The surface this binder covers on POP5, a subunit of ribonuclease P/MRP from the assassin bug family Reduviidae, has two parts. One is a helical face rich in leucine and aromatic side chains, and the other is a neighbouring strand and loop. Every structure and binding effect here is computed, and none is measured.

The target: MVRFKNRYVAVEVKPEKSSKDFKKLSGKELSRQILCVVSRLHGEFGLAAVRHGFSVSYCNEITHIAIIRVRHGPHKIVTSSFPAITSLGNVQAKINTLYVGGTLHQCYKMILKHQKESLLKLLPSIKEEERLFFEEEFLNLGGFLTKKQRDK

The starting design, a 90-residue minibinder: GEEEEEEEESESIRILRLALGILMFSIEFIEFQPVKTLKKFLKLIEKLIERAKEKGEDEEEIEEYEKILKRLKKKLDEEEEREEEEEESS

Structure prediction before any mutation:
């Protein structure tokens, strides 16, 4: 039995401007656009190398965060193609790589950390009563993880 | 500079979207999270939705988030039932 090594690429898709036209991120559209750009940049051989084992394994419609599964090796073709992706559908957008890892668990940790950091940046911009509500209720959720989050 | 009026998004909606997005992500990878913890977080998001309604935020956006939350609640209830059945099973 052949074991296939994968890489998981956590990404965030950011529209170039705050547009209500880009409210939902579609995993199908993200997949099509990535493969289209890979084909354009790397030809049929590059596309063939990427396509086998390629999937958008997670796509958050509203935060625009996704996880892309790709075979180890060809994943570099995918990530190197991101700068050439300037739109998704009719909306101008960029793809930012958040993390590249060997397991979904590592991607989970990094995405959760990224989202908590994004929320912390918003807390100073909101009213005191709402900030205290989130600090007491929301941030404690991070302390309820079942696995150790720190290594020593 | 350029004068440009951009649609300004309320902080209540941005916070709600982030919180809901975290719950969506956590439920997708539920084997890494206790169901009880996720249900507490769901209740927090329900409170955020009510606060957004009280502030008169975009009704279309809130309705979409409510649909997502209902789907997530169903998934959590199903997972909780499986855990209870496994504990009772002999």
């Amino acid at each position: 039995m052949v074991r296939f090594k994968n890489r998981y690429v956590a990404v965030e898709v950011k529209p170039e401007k705050s547009s209500k036209d880009f409210k939902k991120l579609s995993g199908k559209e993200l997949s099509r656009q990535i493969l289209c750009v890979v084909s354009r940049l790397h030809g049929e051989f590059g596309l063939a190398a990427v396509r086998h084992g390629f999937s958008v394994s997670y796509c958050n419609e509203i935060t625009h965060i996704a996880i892309i599964r790709v075979r180890h090796g060809p994943h570099k073709i995918v990530t190197s193609s991101f700068p050439a992706i300037t739109s998704l559908g009719n909306v101008q957008a960029k793809i930012n790589t958040l993390y590249v890892g060997g397991t979904l668990h590592q991607c989970y940790k990094m995405i959760l950390k990224h989202q908590k950091e994004s929320l912390l940046k918003l807390l100073p911009s909101i009213k005191e009563e709402e900030r205290l509500f989130f600090e007491e209720e929301f941030l404690n959720l991070g302390g309820f993880l079942t696995k150790k989050q720190r290594d020593k | 500079g350029e004068e440009e009026e951009e649609e300004e998004e309320s902080e209540s909606i941005r916070i709600l979207r982030l919180a809901l997005g975290i719950l969506m992500f956590s439920i997708e990878f539920i084997e890494f999270q206790p169901v009880k913890t996720l249900k507490k977080f769901l209740k927090l998001i329900e409170k955020l939705i009510e606060r957004a309604k009280e502030k008169g935020e975009d009704e279309e956006e809130i309705e979409e988030y409510e649909k997502i939350l209902k789907r997530l609640k169903k998934k959590l209830d199903e997972e909780e039932e499986r855990e209870e059945e496994e504990e009772e099973s002999s």

The binder's first helix spans both parts, while its second covers the target's C-terminal region. All mutations are in the binder, and each variant is compared with its parent, the best design so far.

Isoleucine 15 to valine, together with threonine 37 to glutamate, is predicted to be harmless. Valine in the first helix still reaches the target's Leu119, Leu122, Ile126 and Phe134, so that patch seems to tolerate one carbon fewer. Position 37 in the second helix largely leaves target Phe144, but binder Leu38 picks it up. The parent stays.

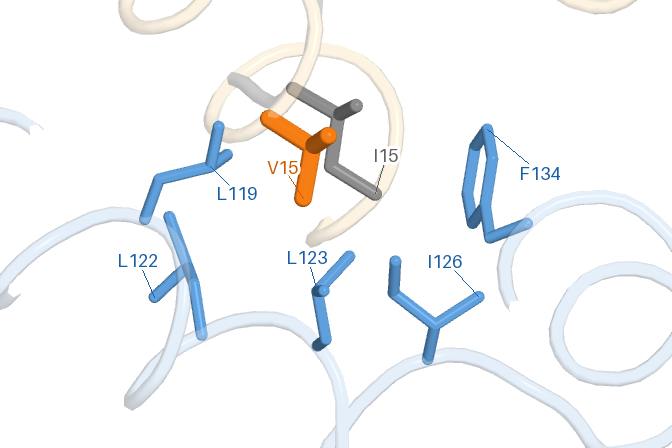
Isoleucine 15 to valine near target Leu119, Leu122, Ile126 and Phe134, with the old side chain gray, the new one orange and the target blue. In every panel, a dashed line is a polar contact in that particular model; a bond that most other predictions lack is treated as absent in the text.

Pairing methionine 24 to threonine with arginine 51 to lysine has a negative predicted effect. The short threonine only grazes target Asn60 and Ile62, where methionine lay snugly, and lysine in the second helix drops the salt bridge to target Glu130. Either loss could be responsible.

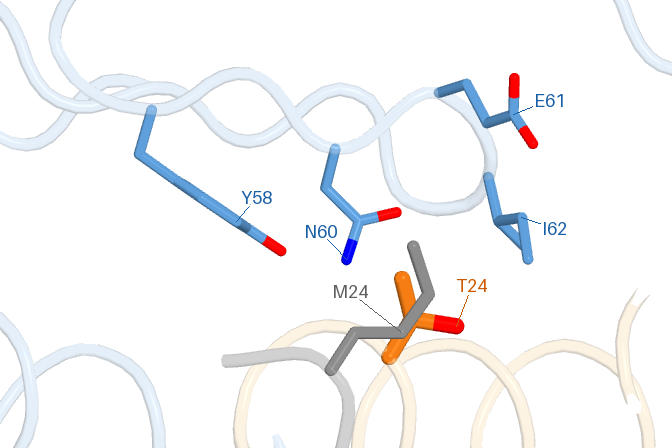
Methionine 24 to threonine beside target Asn60 and Ile62.

With arginine 17 to methionine and phenylalanine 25 to leucine, the design is more likely to bind, by the model. Both sit in the first helix. Methionine keeps target Ile62 and adds Thr63, while leucine keeps target Tyr58, Tyr108 and Ile111 and adds Leu112. This variant becomes the parent.

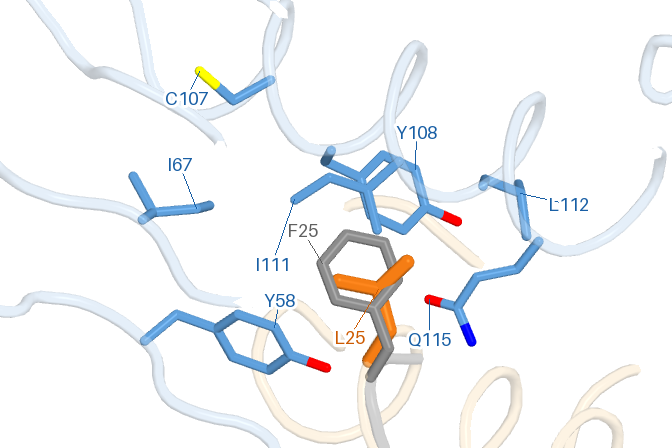
Phenylalanine 25 to leucine among target Tyr58, Tyr108, Ile111 and Leu112.

Glutamate 28 to isoleucine is predicted to be harmful. Both side chains rest against target Tyr58, so the contacts do not explain the drop.

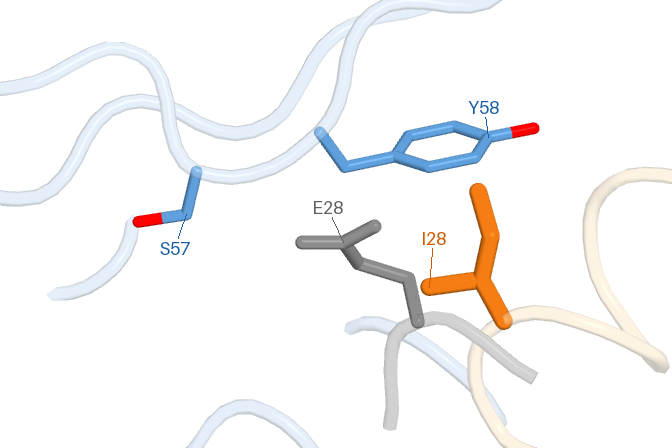
Glutamate 28 to isoleucine next to target Ser57 and Tyr58.

Reverting methionine 17 to arginine has a neutral predicted effect. Arginine gives up target Thr63 but still lies along Ile62. This suggests that leucine 25 supplied most of the earlier gain. The parent keeps its methionine.

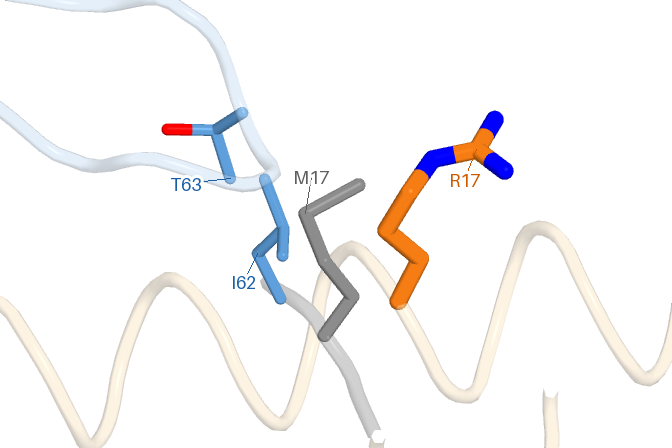
Methionine 17 to arginine beside target Ile62 and Thr63.

Phenylalanine 32 to tyrosine plus leucine 44 to tyrosine is predicted to make little difference. In the loop after the first helix, the ring at 32 still meets target His105 and Tyr108. In the second helix, position 44 trades target Glu137 for Phe133 and Phe134, while binder Phe41 loses target Phe144. Neither mutation is kept.

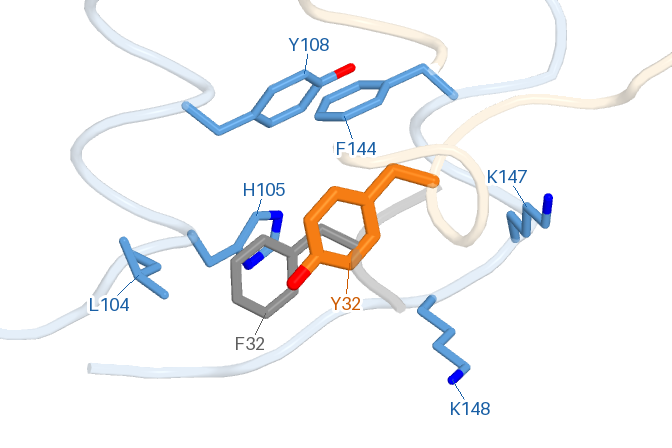
Phenylalanine 32 to tyrosine near target His105 and Tyr108.

Isoleucine 22 to methionine leaves the design about as likely to bind, by the model. This first-helix position still touches target Leu112, Gln115 and Lys116, and exchanges Phe144 for Leu145. One hydrophobic side chain apparently substitutes for the other, and the parent stands.

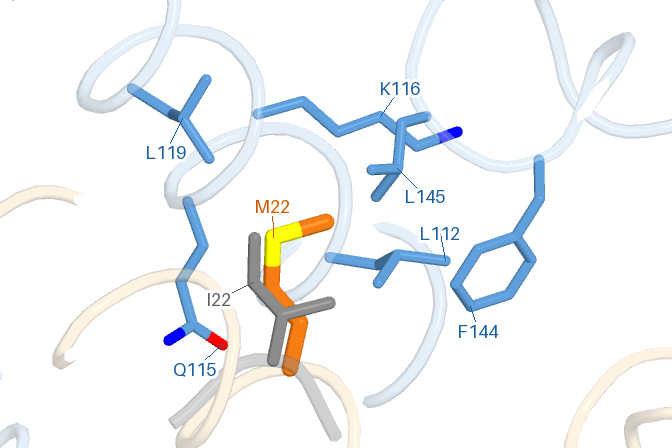
Isoleucine 22 to methionine among target Leu112, Gln115, Lys116, Phe144 and Leu145.

For lysine 40 to arginine, the predicted effect is negligible. Either residue leans from the second helix onto target Leu141, presumably through its hydrocarbon stem, so lysine stays.

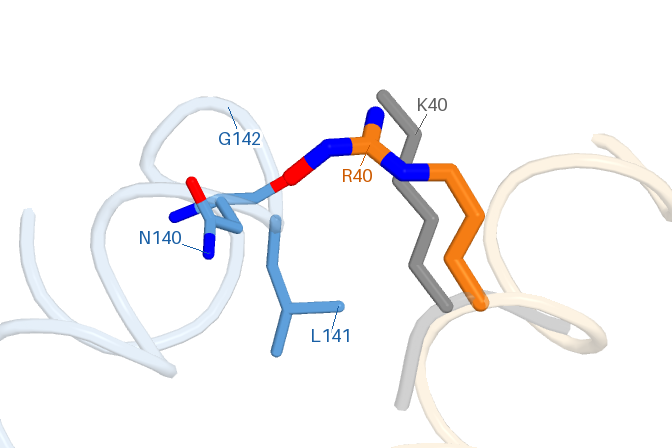
Lysine 40 to arginine beside target Leu141.

Serine 26 to proline, combined with phenylalanine 41 to tyrosine, is predicted to be very harmful. The contacts offer little explanation: position 26 hardly meets the target either way, and tyrosine keeps target Leu141 and Phe144 while adding a hydrogen bond to the latter's backbone. Proline lacks the amide hydrogen a helix needs and may distort the first helix, though the pairing leaves that unproven.

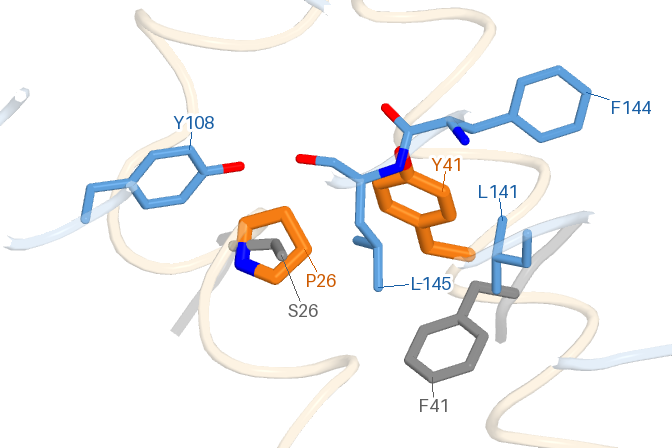
Serine 26 to proline and phenylalanine 41 to tyrosine, with target Tyr108, Leu141 and Phe144.

Methionine 17 to alanine with isoleucine 68 to valine makes the design less likely to bind, by the model. Alanine scarcely reaches target Ile62 and Thr63, whereas valine in the third helix still contacts Ile62. Binder Glu64 also loses its salt bridge to target Lys24. Thinner coverage of the target loop is a plausible cause.

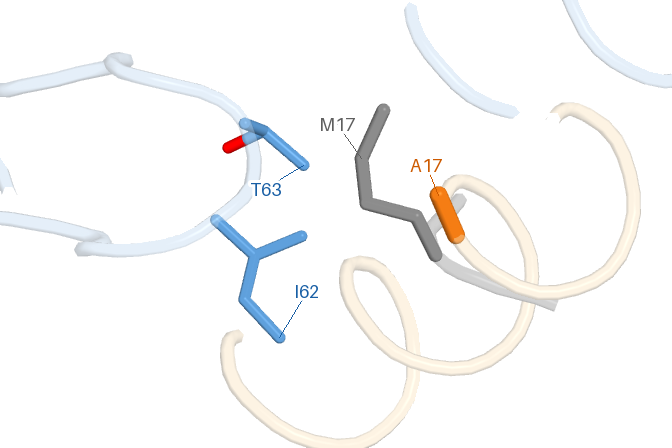
Methionine 17 to alanine beside target Ile62 and Thr63.

The predicted effect of isoleucine 22 to leucine with arginine 51 to lysine is negative. Leucine holds target Leu112 and Gln115 but swaps Lys116 and Phe144 for Phe138. Lysine again fails to bridge to target Glu130. Both variants carrying it fall behind, which hints that arginine's reach matters, although neither tests it alone.

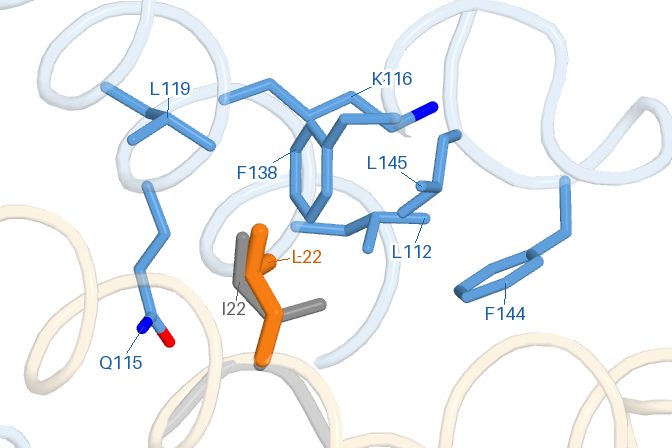
Isoleucine 22 to leucine among target Leu112, Gln115, Phe138 and Phe144.

Phenylalanine 32 to lysine alongside leucine 38 to methionine is predicted to be harmful. Position 32 lets go of target His105 and Tyr108, and position 38 lets go of target Phe144. Hydrogen bonds from binder Gly21 to target Asn60 and binder Gln33 to target Tyr108 also vanish, suggesting that the binder shifts without these hydrophobic supports.

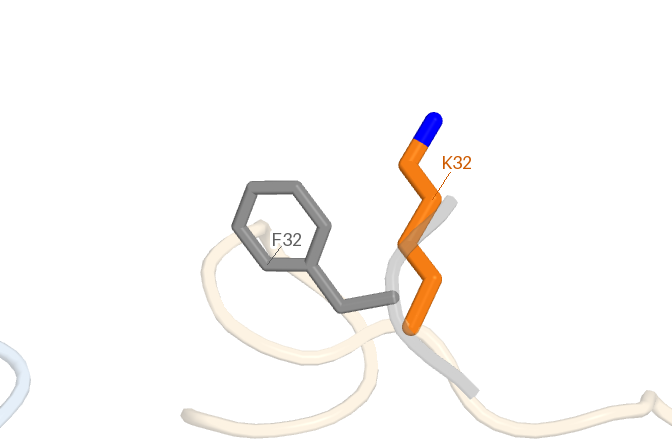
Phenylalanine 32 to lysine, with the old binder laid onto the new pose and no target residue close enough to draw.

After isoleucine 22 to asparagine, binding is less likely, by the model. Asparagine retains target Phe144 but loses Leu112, Gln115 and Lys116, and binder Arg51 parts from target Glu130. A short polar side chain seems a poor filler for a site that accepts isoleucine or methionine.

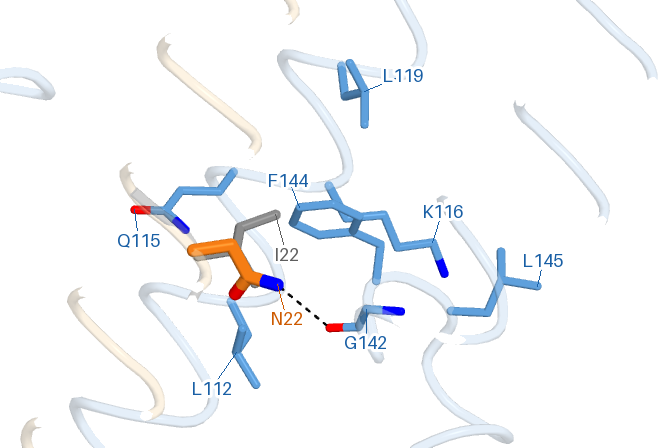
Isoleucine 22 to asparagine near target Leu112, Gln115, Lys116 and Phe144.

Methionine 17 to tyrosine has a negative predicted effect. Tyrosine touches the same target residues, Ile62 and Thr63, so the cause is unclear. A stiff ring may simply fit this loop less well than flexible methionine or arginine.

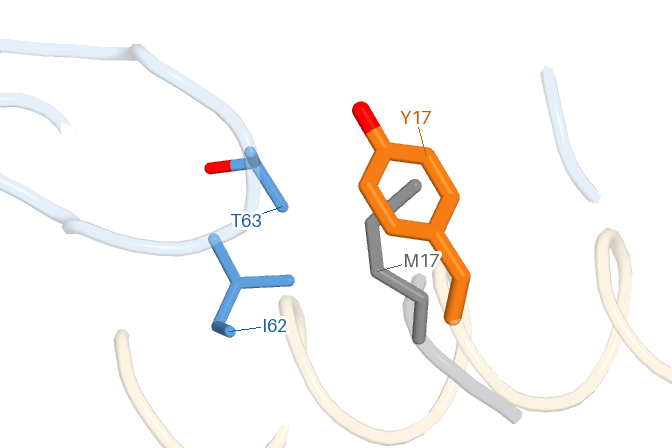
Methionine 17 to tyrosine beside target Ile62 and Thr63.

Methionine 24 to arginine plus lysine 75 to glutamate is predicted to be harmful. Arginine gains a salt bridge to target Glu61 and a hydrogen bond to the backbone of target Cys59, but abandons Ile62. Position 75, in the third helix, has no lasting target contact in either form. As with threonine at 24, losing hold of Ile62 may be costly, though both variants carry a second mutation.

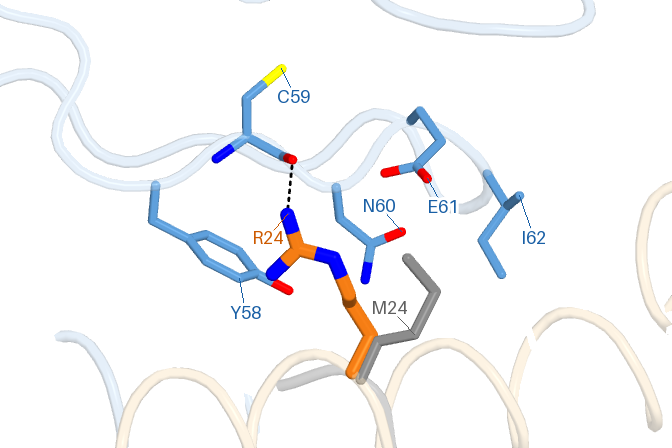
Methionine 24 to arginine along target Cys59, Asn60, Glu61 and Ile62.

Leucine 25 to aspartate is predicted to be helpful. Aspartate gives up target Ile111 and Leu112, stays against Tyr58 and Tyr108, and hydrogen bonds to Tyr58 and Asn60. Its backbone also bonds to Tyr58, and neighbouring binder Ser26 now bonds to target Tyr108. The site seems to prefer something smaller than phenylalanine, especially a group that can engage its polar atoms. This variant becomes the parent.

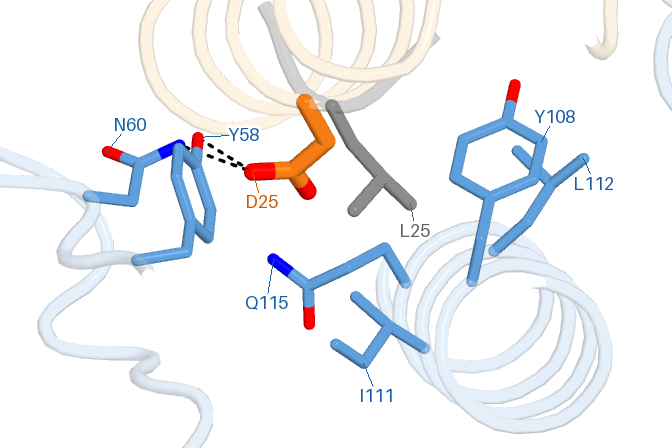
Leucine 25 to aspartate among target Tyr58, Asn60 and Tyr108.

That design is the best overall. It differs from the start only by Met17 and Asp25, yet it is far more likely to bind, by the model, and its predicted interface is confident.

The final design: GEEEEEEEESESIRILMLALGILMDSIEFIEFQPVKTLKKFLKLIEKLIERAKEKGEDEEEIEEYEKILKRLKKKLDEEEEREEEEEESS

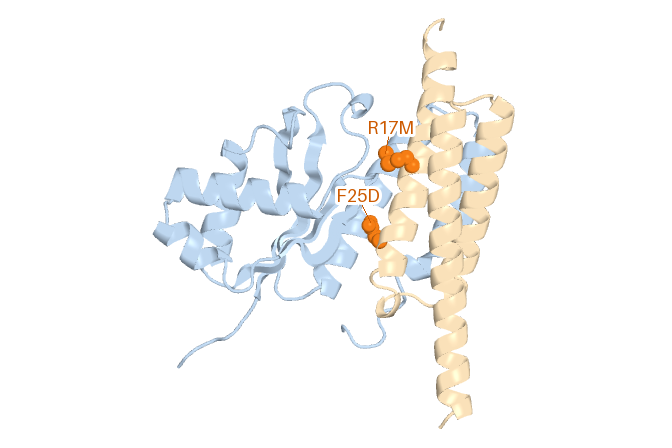
The final complex, with the target pale blue, the binder pale orange and the side chains that differ from the start as orange spheres.

On the target's helical face, the predictions favor hydrophobic cover: isoleucine or valine at binder position 15, isoleucine or methionine at 22, and an aromatic ring at 32 against target His105 and Tyr108. Binder Leu18, Phe29, Leu38, Phe41 and Leu48 add further packing. Over target Ile62 they favor long, flexible side chains, with methionine or arginine at 17 and probably methionine at 24.

Polar residues are favored in specific places: aspartate at 25 to bond with target Tyr58 and Asn60, glutamate over isoleucine at 28, and probably arginine at 51 to reach target Glu130. The predictions argue against tyrosine at 17 and asparagine at 22. On the less certain evidence of paired mutations, they also argue against alanine at 17, lysine at 32 and proline within the first helix.